Substitutions in an antibody Fv against a barstar domain protein

The target is a barstar (barnase inhibitor) domain-containing protein from Micrococcales: MGMTAHVRDFRGEILDRGGRDVRELVDAARRAGLPFLANVDEYDDTVFNRMQAAVVADELHELSHRGLGGPIFDEVLQMIGRTQERPHRYLVFNGD

The starting Fv follows, with each chain numbered sequentially (H: marks heavy-chain residues, L: light-chain residues, and target residues take no prefix): VH: QVQLVQSGAEVKKPGASVKVSCKASGYTFTEYLMHWVRQAPGQGLEYMGWINPENGNTNYAQKFQGRVTMTRDTSISTVYMEVRRLRSDDTAVYYCATHIRRNMVWGQGTLVTVSS VL: DIVMTQSPSSLSASVGDRVTITCRASQNIYIYVHWYQHEPGKAPKLLIYAASNLQGGVTSRFSGSGSGTDFTLTISTLQPEDFATYYCLQDLGSRYTFGGGTKVDIK

Folding the sequences together gives this model.
């Protein structure tokens, strides 16, 4: 059981659900001092609106430039992309 | 300051191989991917792939898979890019580049000329 | 690999003109496109990241728009230093691809 991510709309309907544990990604962001990802709560849900999700994408690309990419990074980047397609979509990190 | 210094120009015959070096300074070499990009005469920029200097992992663009090998030597902060079975259309200026935050730092370029 | 089709391949314009350059991706790349300015003999310069965000230190004459497959770079009032070649670059996933470039020449 681990930390996961998903995309939901304003009604709470899940539009995209990741299956990969994102804990390593969050830990890497903390070591790099990336404020949005570093503040993802390990125990509770963390919700990013459309604008905040775009900042998370920028942080993910920074981690990728540091060689910390991979399937989980690609998965979260695609979820963020989905939040950018329409208003009132949210990127959610589920705590453990 | 961040600097990437590449090896000098090379002239090769078709079928040969070339290995270009790129020495990094001014940053923590192992923390950032090293990219390779080329530009053939009169053409646009063409992405070749990357190497992770930390662990040696590589990711090559599809066109170059099977002909390109990237390696590194962390003791001298240097990456190498080798193209095998050279063809005349491999004539290009080859660049290494690193993407630190949003600042892309490029090497000076290495002209490789393939002619018979 | 994702193909980026950039148009036009070249254009001629005068100082003061509004210039528009487009890129089309072969698949949905959401907002993951960047725009670079390239002068021969110099390193490419990032202008716009993630489709629409102006890079720090870049003049606000440059703007970007689009999402999905269609993206646009606009230069609102062309200046003499803007005569260069412009590239789009996609970075969805693990490998980059460049558009073919747009050379902007003085008329």
């Amino acid at each position: 059981m681990g930390m996961t991510a998903h995309v939901r709309d304003f009604r709470g309907e899940i539009l995209d659900r990741g299956g990969r544990d994102v804990r390593e990604l969050v830990d890497a962001a903390r070591r790099a001092g990336l404020p949005f990802l570093a503040n993802v709560d390990e125990y509770d849900d963390t919700v990013f609106n459309r604008m905040q999700a775009a900042v998370v994408a920028d942080e993910l690309h920074e981690l990728s430039h540091r060689g910390l990419g991979g399937p989980i990074f690609d998965e979260v980047l695609q979820m963020i992309g989905r939040t950018q397609e329409r208003p009132h979509r949210y990127l959610v990190f589920n705590g453990d | 300051q961040v600097q990437l210094v590449q090896s000098g120009a090379e002239v090769k015959k078709p079928g040969a191989s070339v290995k270009v070096s790129c020495k990094a300074s001014g940053y923590t070499f192992t923390e950032y991917l090293m990219h390779w990009v080329r530009q053939a005469p009169g053409q646009g920029l063409e992405y070749m792939g990357w190497i992770n200097p930390e662990n040696g992992n590589t990711n090559y663009a599809q066109k170059f898979q099977g002909r390109v090998t990237m390696t590194r030597d962390t003791s001298i902060s240097t990456v190498y890019m080798e193209v095998r079975r050279l063809r005349s259309d491999d004539t290009a200026v080859y660049y290494c580049a690193t993407h630190i935050r949003r600042n892309m730092v490029w090497g000076q370029g290495t002209l490789v000329t393939v002619s018979s | 690999d994702i193909v980026m089709t950039q148009s036009p391949s070249s254009l001629s314009a005068s100082v003061g003109d509004r210039v528009t350059i487009t890129c089309r991706a072969s698949q949905n790349i959401y907002i993951y496109v960047h725009w670079y300015q390239h002068e021969p003999g110099k390193a490419p310069k990032l202008l716009i990241y993630a489709a629409s965000n102006l890079q720090g230190g870049v003049t606000s004459r440059f703007s970007g728009s689009g999402s999905g497959t269609d993206f646009t770079l606009t230069i609102s009032t062309l200046q003499p230093e803007d005569f260069a070649t412009y590239y789009c670059l996609q970075d969805l996933g693990s490998r980059y691809t460049f558009g073919g470039g747009t050379k902007v020449d003085i008329k």

Every structure here, and every verdict on whether a change strengthens binding, weakens it or leaves it alone, is computed rather than measured.

Problem 1. What does the substitution L:Y32L, in CDR-L1, do to the starting design?

Solution. It is predicted to diminish binding. L:Y32 lies against target H61, L77 and G81 and hydrogen-bonds to the backbone of the latter two. Leucine has neither the broad ring nor the hydroxyl, which may explain the loss, though the variant cannot be placed reliably on the target. The starting design remains the parent sequence.

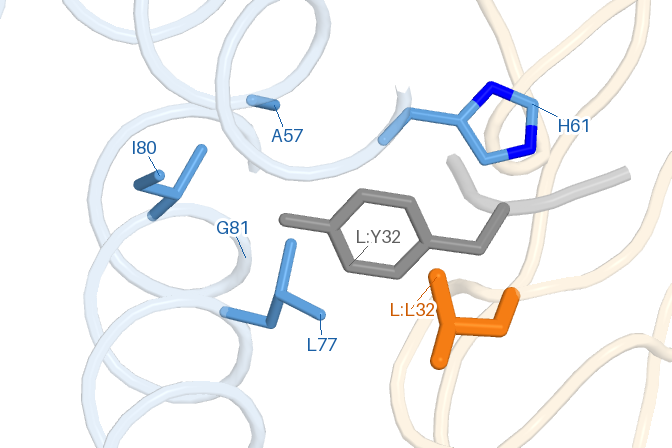
L:Y32L is shown with the old side chain in gray, the new one in orange, and target A57, H61, L77, I80 and G81 in blue. Throughout, dashed lines are the polar contacts of just the one model drawn; the discussion ignores those that don't recur across predictions.

Problem 2. How does the design respond to three phenylalanines, H:L33F/L:Y30F/L:Y32F?

Solution. The modelled interface deteriorates sharply. In the parent sequence, H:L33 of CDR-H1 rests on target G67 and shares a backbone hydrogen bond with H65, while L:Y30 covers Q78, G81, R82 and E85. This step adds bulk at H:33 and strips the hydroxyls from both light-chain tyrosines. Either could hurt, but no dependable structure emerges and the effects cannot be separated.

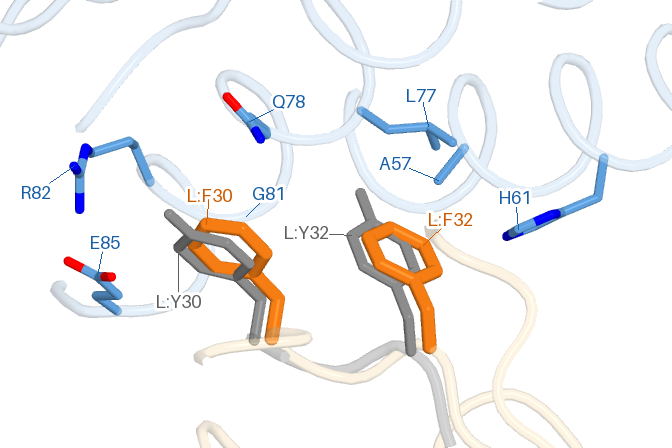
L:Y30F and L:Y32F appear with target residues including H61, L77, Q78, G81 and E85.

Problem 3. What follows from H:H99F, in CDR-H3?

Solution. This substitution is predicted to boost binding and joins the parent sequence. The old histidine both touches and hydrogen-bonds to target H65. Phenylalanine keeps the contact without the bond, and nearby H:R101 gains a backbone hydrogen bond to E62. Laying a ring against H65 appears to matter more here than offering it a polar partner.

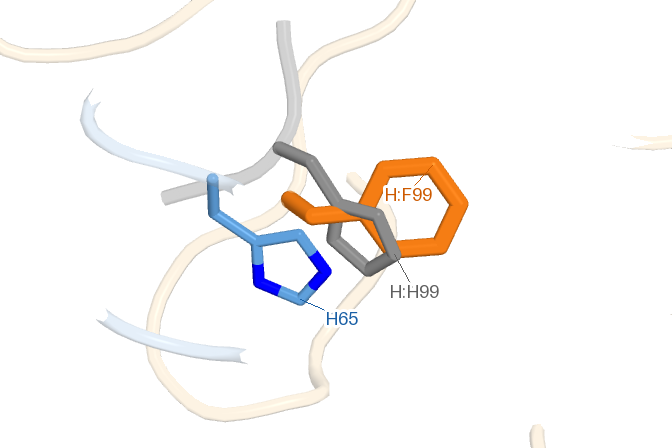
H:H99F is drawn beside target H65.

Problem 4. What happens when charges are adjusted across three loops with H:E31D/H:N57E/L:L92K?

Solution. Predicted binding falls, and the parent sequence stands. H:E31 in CDR-H1 forms a salt bridge with target R66, H:N57 in CDR-H2 has no lasting contact, and L:L92 in CDR-L3 only grazes D74 and Q78. The step shortens the first side chain and charges the other two. With the variant's placement uncertain, the contacts do not identify the cause.

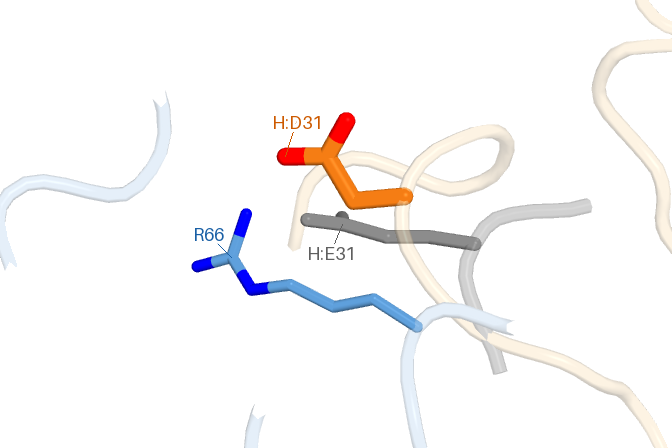
H:E31D is shown next to target R66.

Problem 5. Does a lysine in CDR-H2, H:N52K, make a difference?

Solution. Predicted binding is essentially unchanged, so the lysine is not kept. It settles against target G67, which the shorter asparagine only brushes, and H:Y32 gains contact with E62. Meanwhile the salt bridge from H:E31 to R66 disappears. The gains and the loss plausibly cancel.

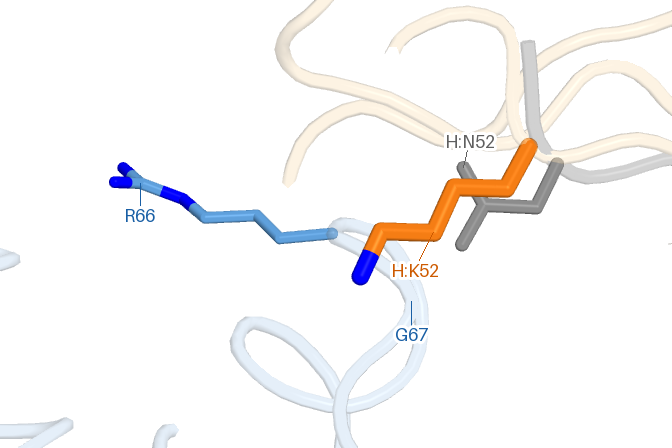
H:N52K appears with target R66 and G67.

Problem 6. What is the effect of H:Y32H/L:L92Y?

Solution. The pair is predicted to diminish binding greatly and is discarded. H:Y32, in CDR-H1, hydrogen-bonds to target E62 and leans on H65 and R66. Histidine may be too short to do the same, while tyrosine at L:92 may crowd the surface near D74 and Q78. Both ideas are conjecture, since the variant yields no trustworthy complex.

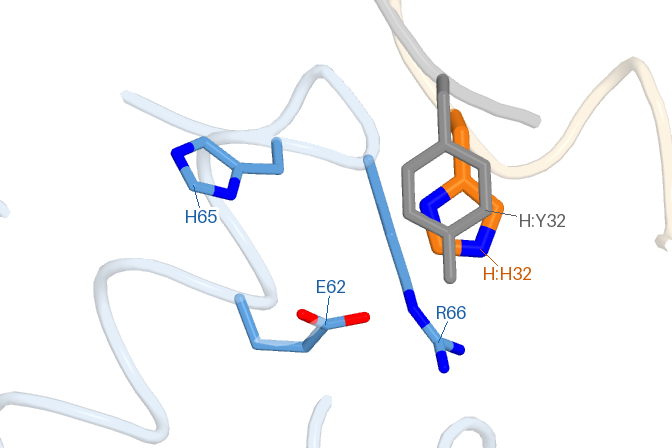
H:Y32H is drawn with target E62, H65 and R66.

Problem 7. How does H:E31D/L:L92K fare?

Solution. The modelled interface improves, and both substitutions enter the parent sequence. H:D31 preserves the salt bridge to target R66, and L:K92 makes one with D74, which leucine could not do. The Fv also shifts. H:Y32 gains a hydrogen bond to R66, L:Y30 trades G81 and E85 for L77, and L:I31 leaves Q84. H:R101 ends up near R66, a potentially repulsive pairing.

The new salt bridge is an attractive explanation, although neither substitution is tested alone. Step 4 differs only by H:N57E, so that glutamate is unfavorable in this particular background.

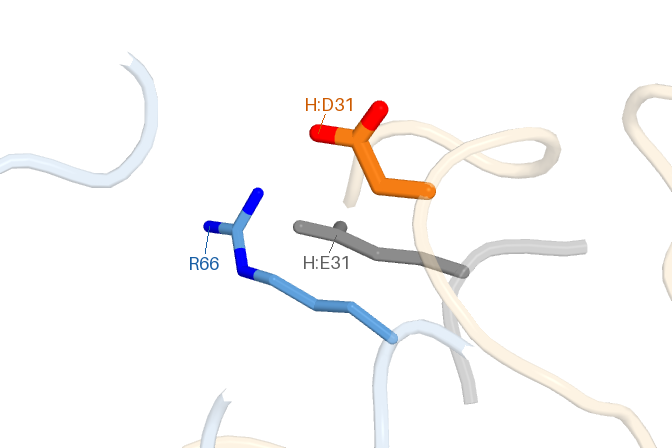
H:E31D is seen alongside target R66.

Problem 8. What comes of H:N57D/L:Y32M?

Solution. Predicted binding drops steeply, leaving the parent sequence as it is. In the shifted complex, L:Y32 hydrogen-bonds to the backbone of target A57 and presses on H61 and L77, while H:N57 still has no regular partner. A flexible methionine probably cannot stand in for the ring and hydroxyl. The added acid may contribute too, and there is no reliable structure to consult.

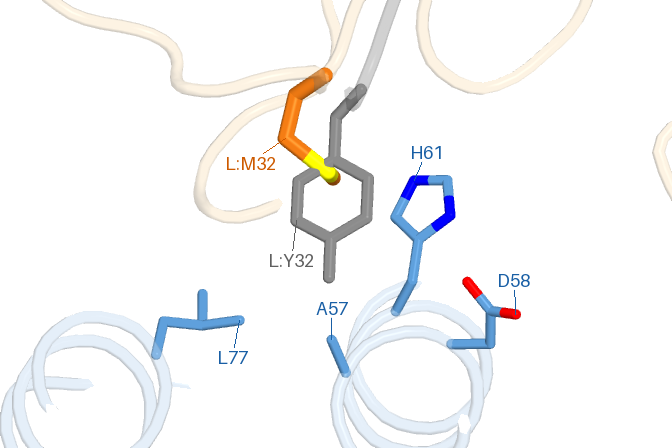
L:Y32M is overlaid on the pose of the parent sequence, with target A57, D58, H61 and L77.

Problem 9. What does a proline do in CDR-L1, as L:I31P?

Solution. The modelled interface deteriorates, and the proline is dropped. Isoleucine makes only glancing contact with target D58, and proline makes none that persists. The notable losses lie elsewhere: L:Y30 comes off L77, and L:K92 loses its salt bridge to D74. Proline restricts the backbone, so it may disturb how the surrounding residues are presented.

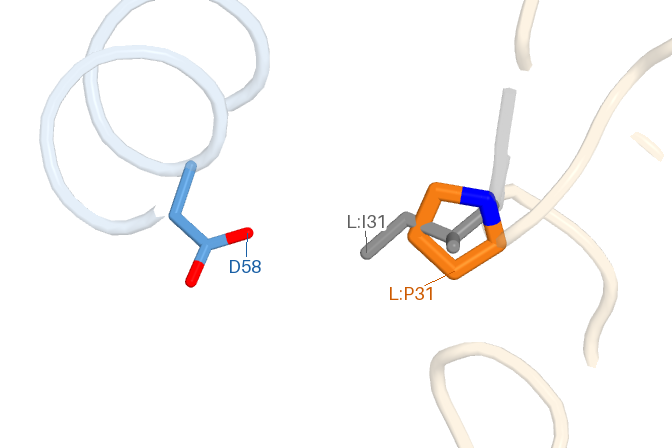
L:I31P is shown near target D58.

Problem 10. And if that proline is paired with a CDR-L3 substitution, as L:I31P/L:Y96F?

Solution. This too is predicted to diminish binding and is set aside. The faint contact of L:96 with target H65 fades, and the same L77 contact and D74 salt bridge vanish as in step 9. The repeated pattern points toward the proline and says little about the phenylalanine.

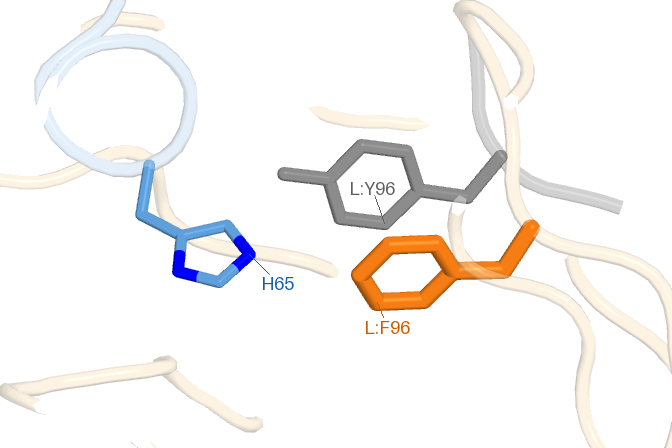
L:Y96F is drawn with target H65.

Problem 11. Where does H:M34I/L:Y96F lead?

Solution. It lowers predicted binding, so the parent sequence is retained. Neither residue at H:34, in CDR-H1, engages the target, and L:F96 skims H65 much as tyrosine does. Elsewhere, L:Y32 exchanges its hydrogen bond to A57 for simple contact, L:D91 bonds to H61 through its backbone instead of its side chain, and L:Y30 moves from L77 to G81. The cost may therefore be indirect, arising from altered light-chain hydrogen bonds.

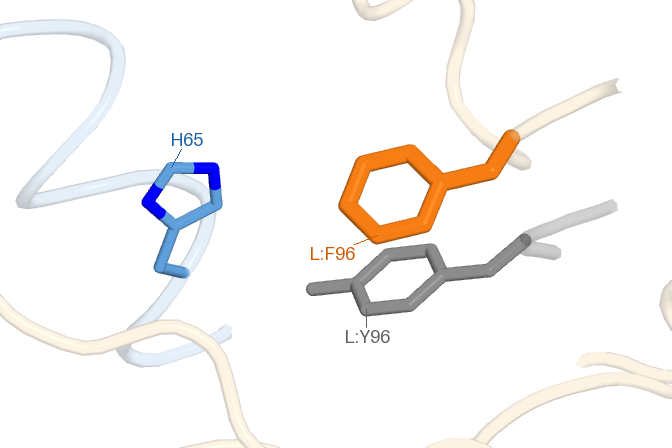
L:Y96F appears beside target H65.

Problem 12. What about H:E54D/H:M104S/L:Y96F?

Solution. The trio is predicted to boost binding and is carried forward. H:54 in CDR-H2 and H:104 in CDR-H3 have no sustained target contact before or after, and L:96 stays at the fringe of H65. Yet H:R101 escapes the like charge of R66 and hydrogen-bonds to the backbone of target A32. H:D31 also settles against R66, and L:K92 against L77. A subtle rearrangement of CDR-H3 could be responsible, but no single substitution can claim the credit.

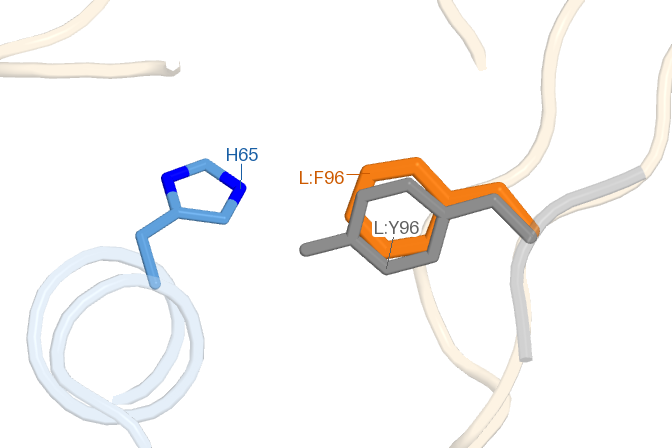
L:Y96F and target H65 are shown in close-up.

Problem 13. How do two conservative hydrophobic substitutions, H:M34I/L:I29V, play out?

Solution. The modelled interface improves, and the parent sequence takes both. These CDR-H1 and CDR-L1 positions stay out of steady contact with the target, and the one new interaction is a hydrogen bond from framework residue L:Y49 to H61. Changed packing beneath the loops is a possible cause. Like L:Y96F, H:M34I has now featured in both a loss and a gain, so neither can be judged apart from its companions.

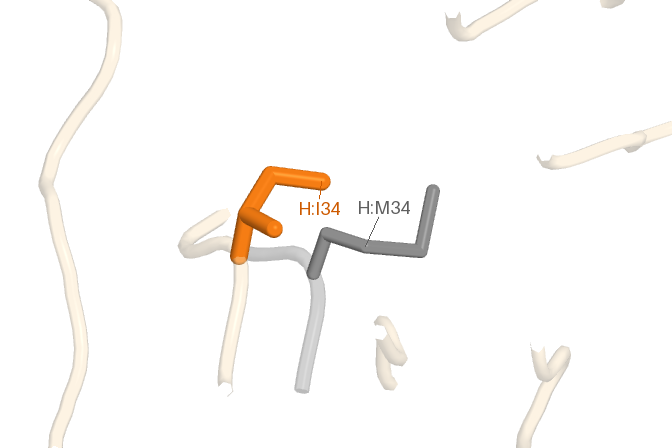
H:M34I is shown with no target residue near enough to draw.

Problem 14. What results from L:H34S, at the end of CDR-L1?

Solution. Binding is predicted to diminish, so the histidine stays. It only just reaches target H61, and serine loses that touch. H:R101 also stops resting on E62, and L:K92 on L77. The histidine's bulk may support neighboring loops in a way that its slight target contact does not reveal.

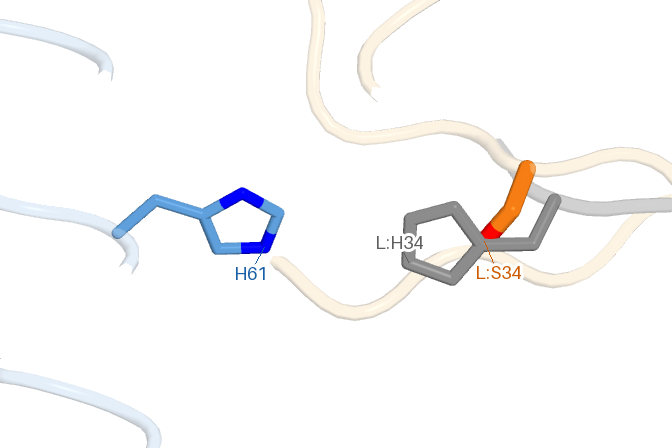
L:H34S is drawn near target H61.

Problem 15. What happens when H:N57E/L:K92V adds an acid and removes a base?

Solution. The step is predicted to boost binding and gives the new parent sequence. Valine surrenders the lysine's salt bridge to target D74 and only lightly meets F73 and L77, while L:Y32 loses contact with L77. In return, L:S94 hydrogen-bonds to both the backbone and side chain of S64, and L:R95 to the backbone of G69. H:E57 finds no stable partner.

The branched valine may favor a CDR-L3 shape that allows these bonds, though its effect is not isolated. Evidently the L:K92 salt bridge is dispensable, and H:N57E, unfavorable in step 4, is acceptable in this setting.

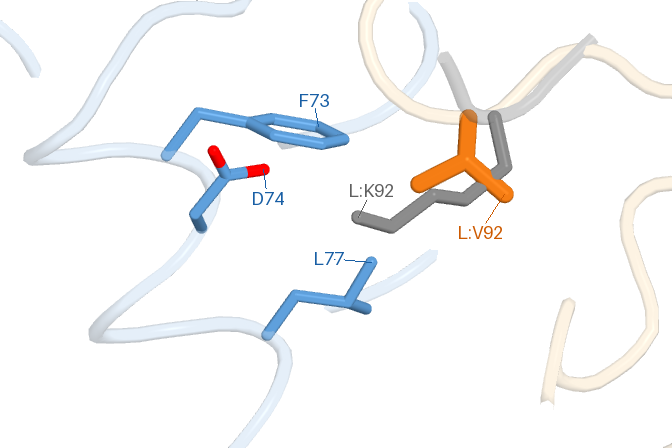
L:K92V appears with target F73, D74 and L77.

Problem 16. What does H:D31E/H:L33D/L:Y32F do?

Solution. The modelled interface deteriorates severely, and the variant, which has no convincing bound arrangement, is rejected. H:D31 pairs with target R66, but glutamate made that bridge earlier, so the other substitutions are likelier suspects. H:L33D puts a charge where leucine lies against H65 and G67. L:Y32F keeps the ring that meets A57 and H61 but removes the hydroxyl, the likely source of its hydrogen bonds to D58 and the A57 backbone.

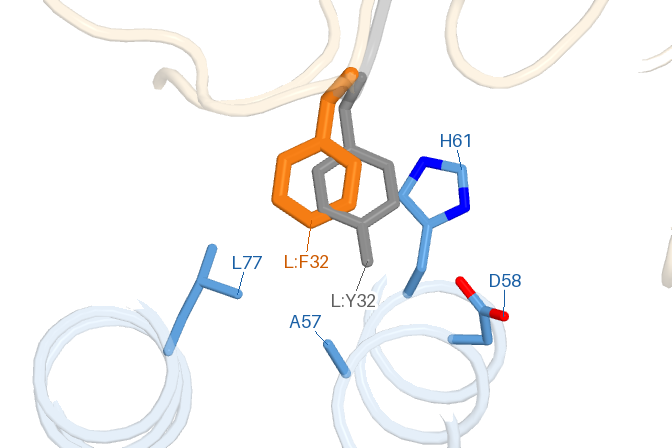
L:Y32F is superimposed on the pose of the parent sequence, with target A57, D58, H61 and L77.

The best design overall comes from step 15 and carries H:E31D/H:M34I/H:E54D/H:N57E/H:H99F/H:M104S/L:I29V/L:L92V/L:Y96F. Its interface is modelled with confidence, and it is predicted to bind far better than the starting Fv.

Its sequence is: VH: QVQLVQSGAEVKKPGASVKVSCKASGYTFTDYLIHWVRQAPGQGLEYMGWINPDNGETNYAQKFQGRVTMTRDTSISTVYMEVRRLRSDDTAVYYCATFIRRNSVWGQGTLVTVSS VL: DIVMTQSPSSLSASVGDRVTITCRASQNVYIYVHWYQHEPGKAPKLLIYAASNLQGGVTSRFSGSGSGTDFTLTISTLQPEDFATYYCLQDVGSRFTFGGGTKVDIK

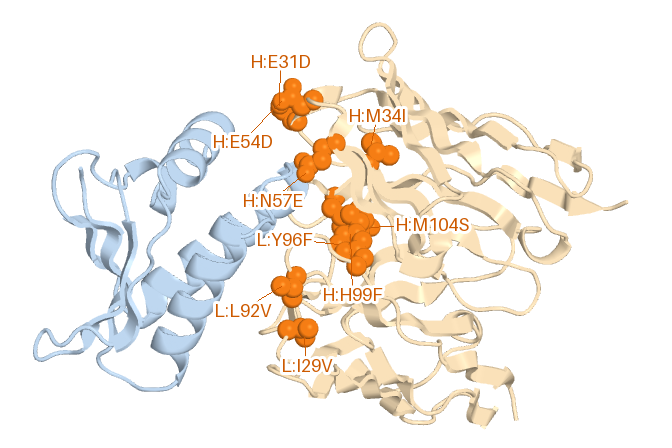
The whole final complex shows the target in pale blue and the binder in pale orange, with side chains that differ from the start as orange spheres.

What, then, does this target want from a binder? The predictions favor aromatic rings and hydrogen-bonding partners around its helical histidines, H61 and H65. Phenylalanine at H:99 and tyrosine at H:32 lie against H65, tyrosine at L:32 covers H61, and L:Y49 and L:D91 reach both. Leucine at H:33 adds nonpolar contact and a backbone bond to H65, while L:Y30 covers L77, Q78 and G81.

Around this center, the models favor complementary charges: an acid at H:31 for R66, and arginines at H:102 and L:95 for D58 and D74. Hydrogen bonds from H:R101, L:S94 and L:R95 to the target backbone complete the site. Lysine and valine at L:92 each appear in improved designs, with valine in the best.

The predictions argue against replacing L:Y32, since every variant that does so fares worse, and against proline at L:31 or serine at L:34. Substitutions at H:Y32, H:L33 and L:Y30 also look risky, though they occur only in combinations. Positions with little or no target contact are best judged in context, by whether the loops around them keep their modelled contacts.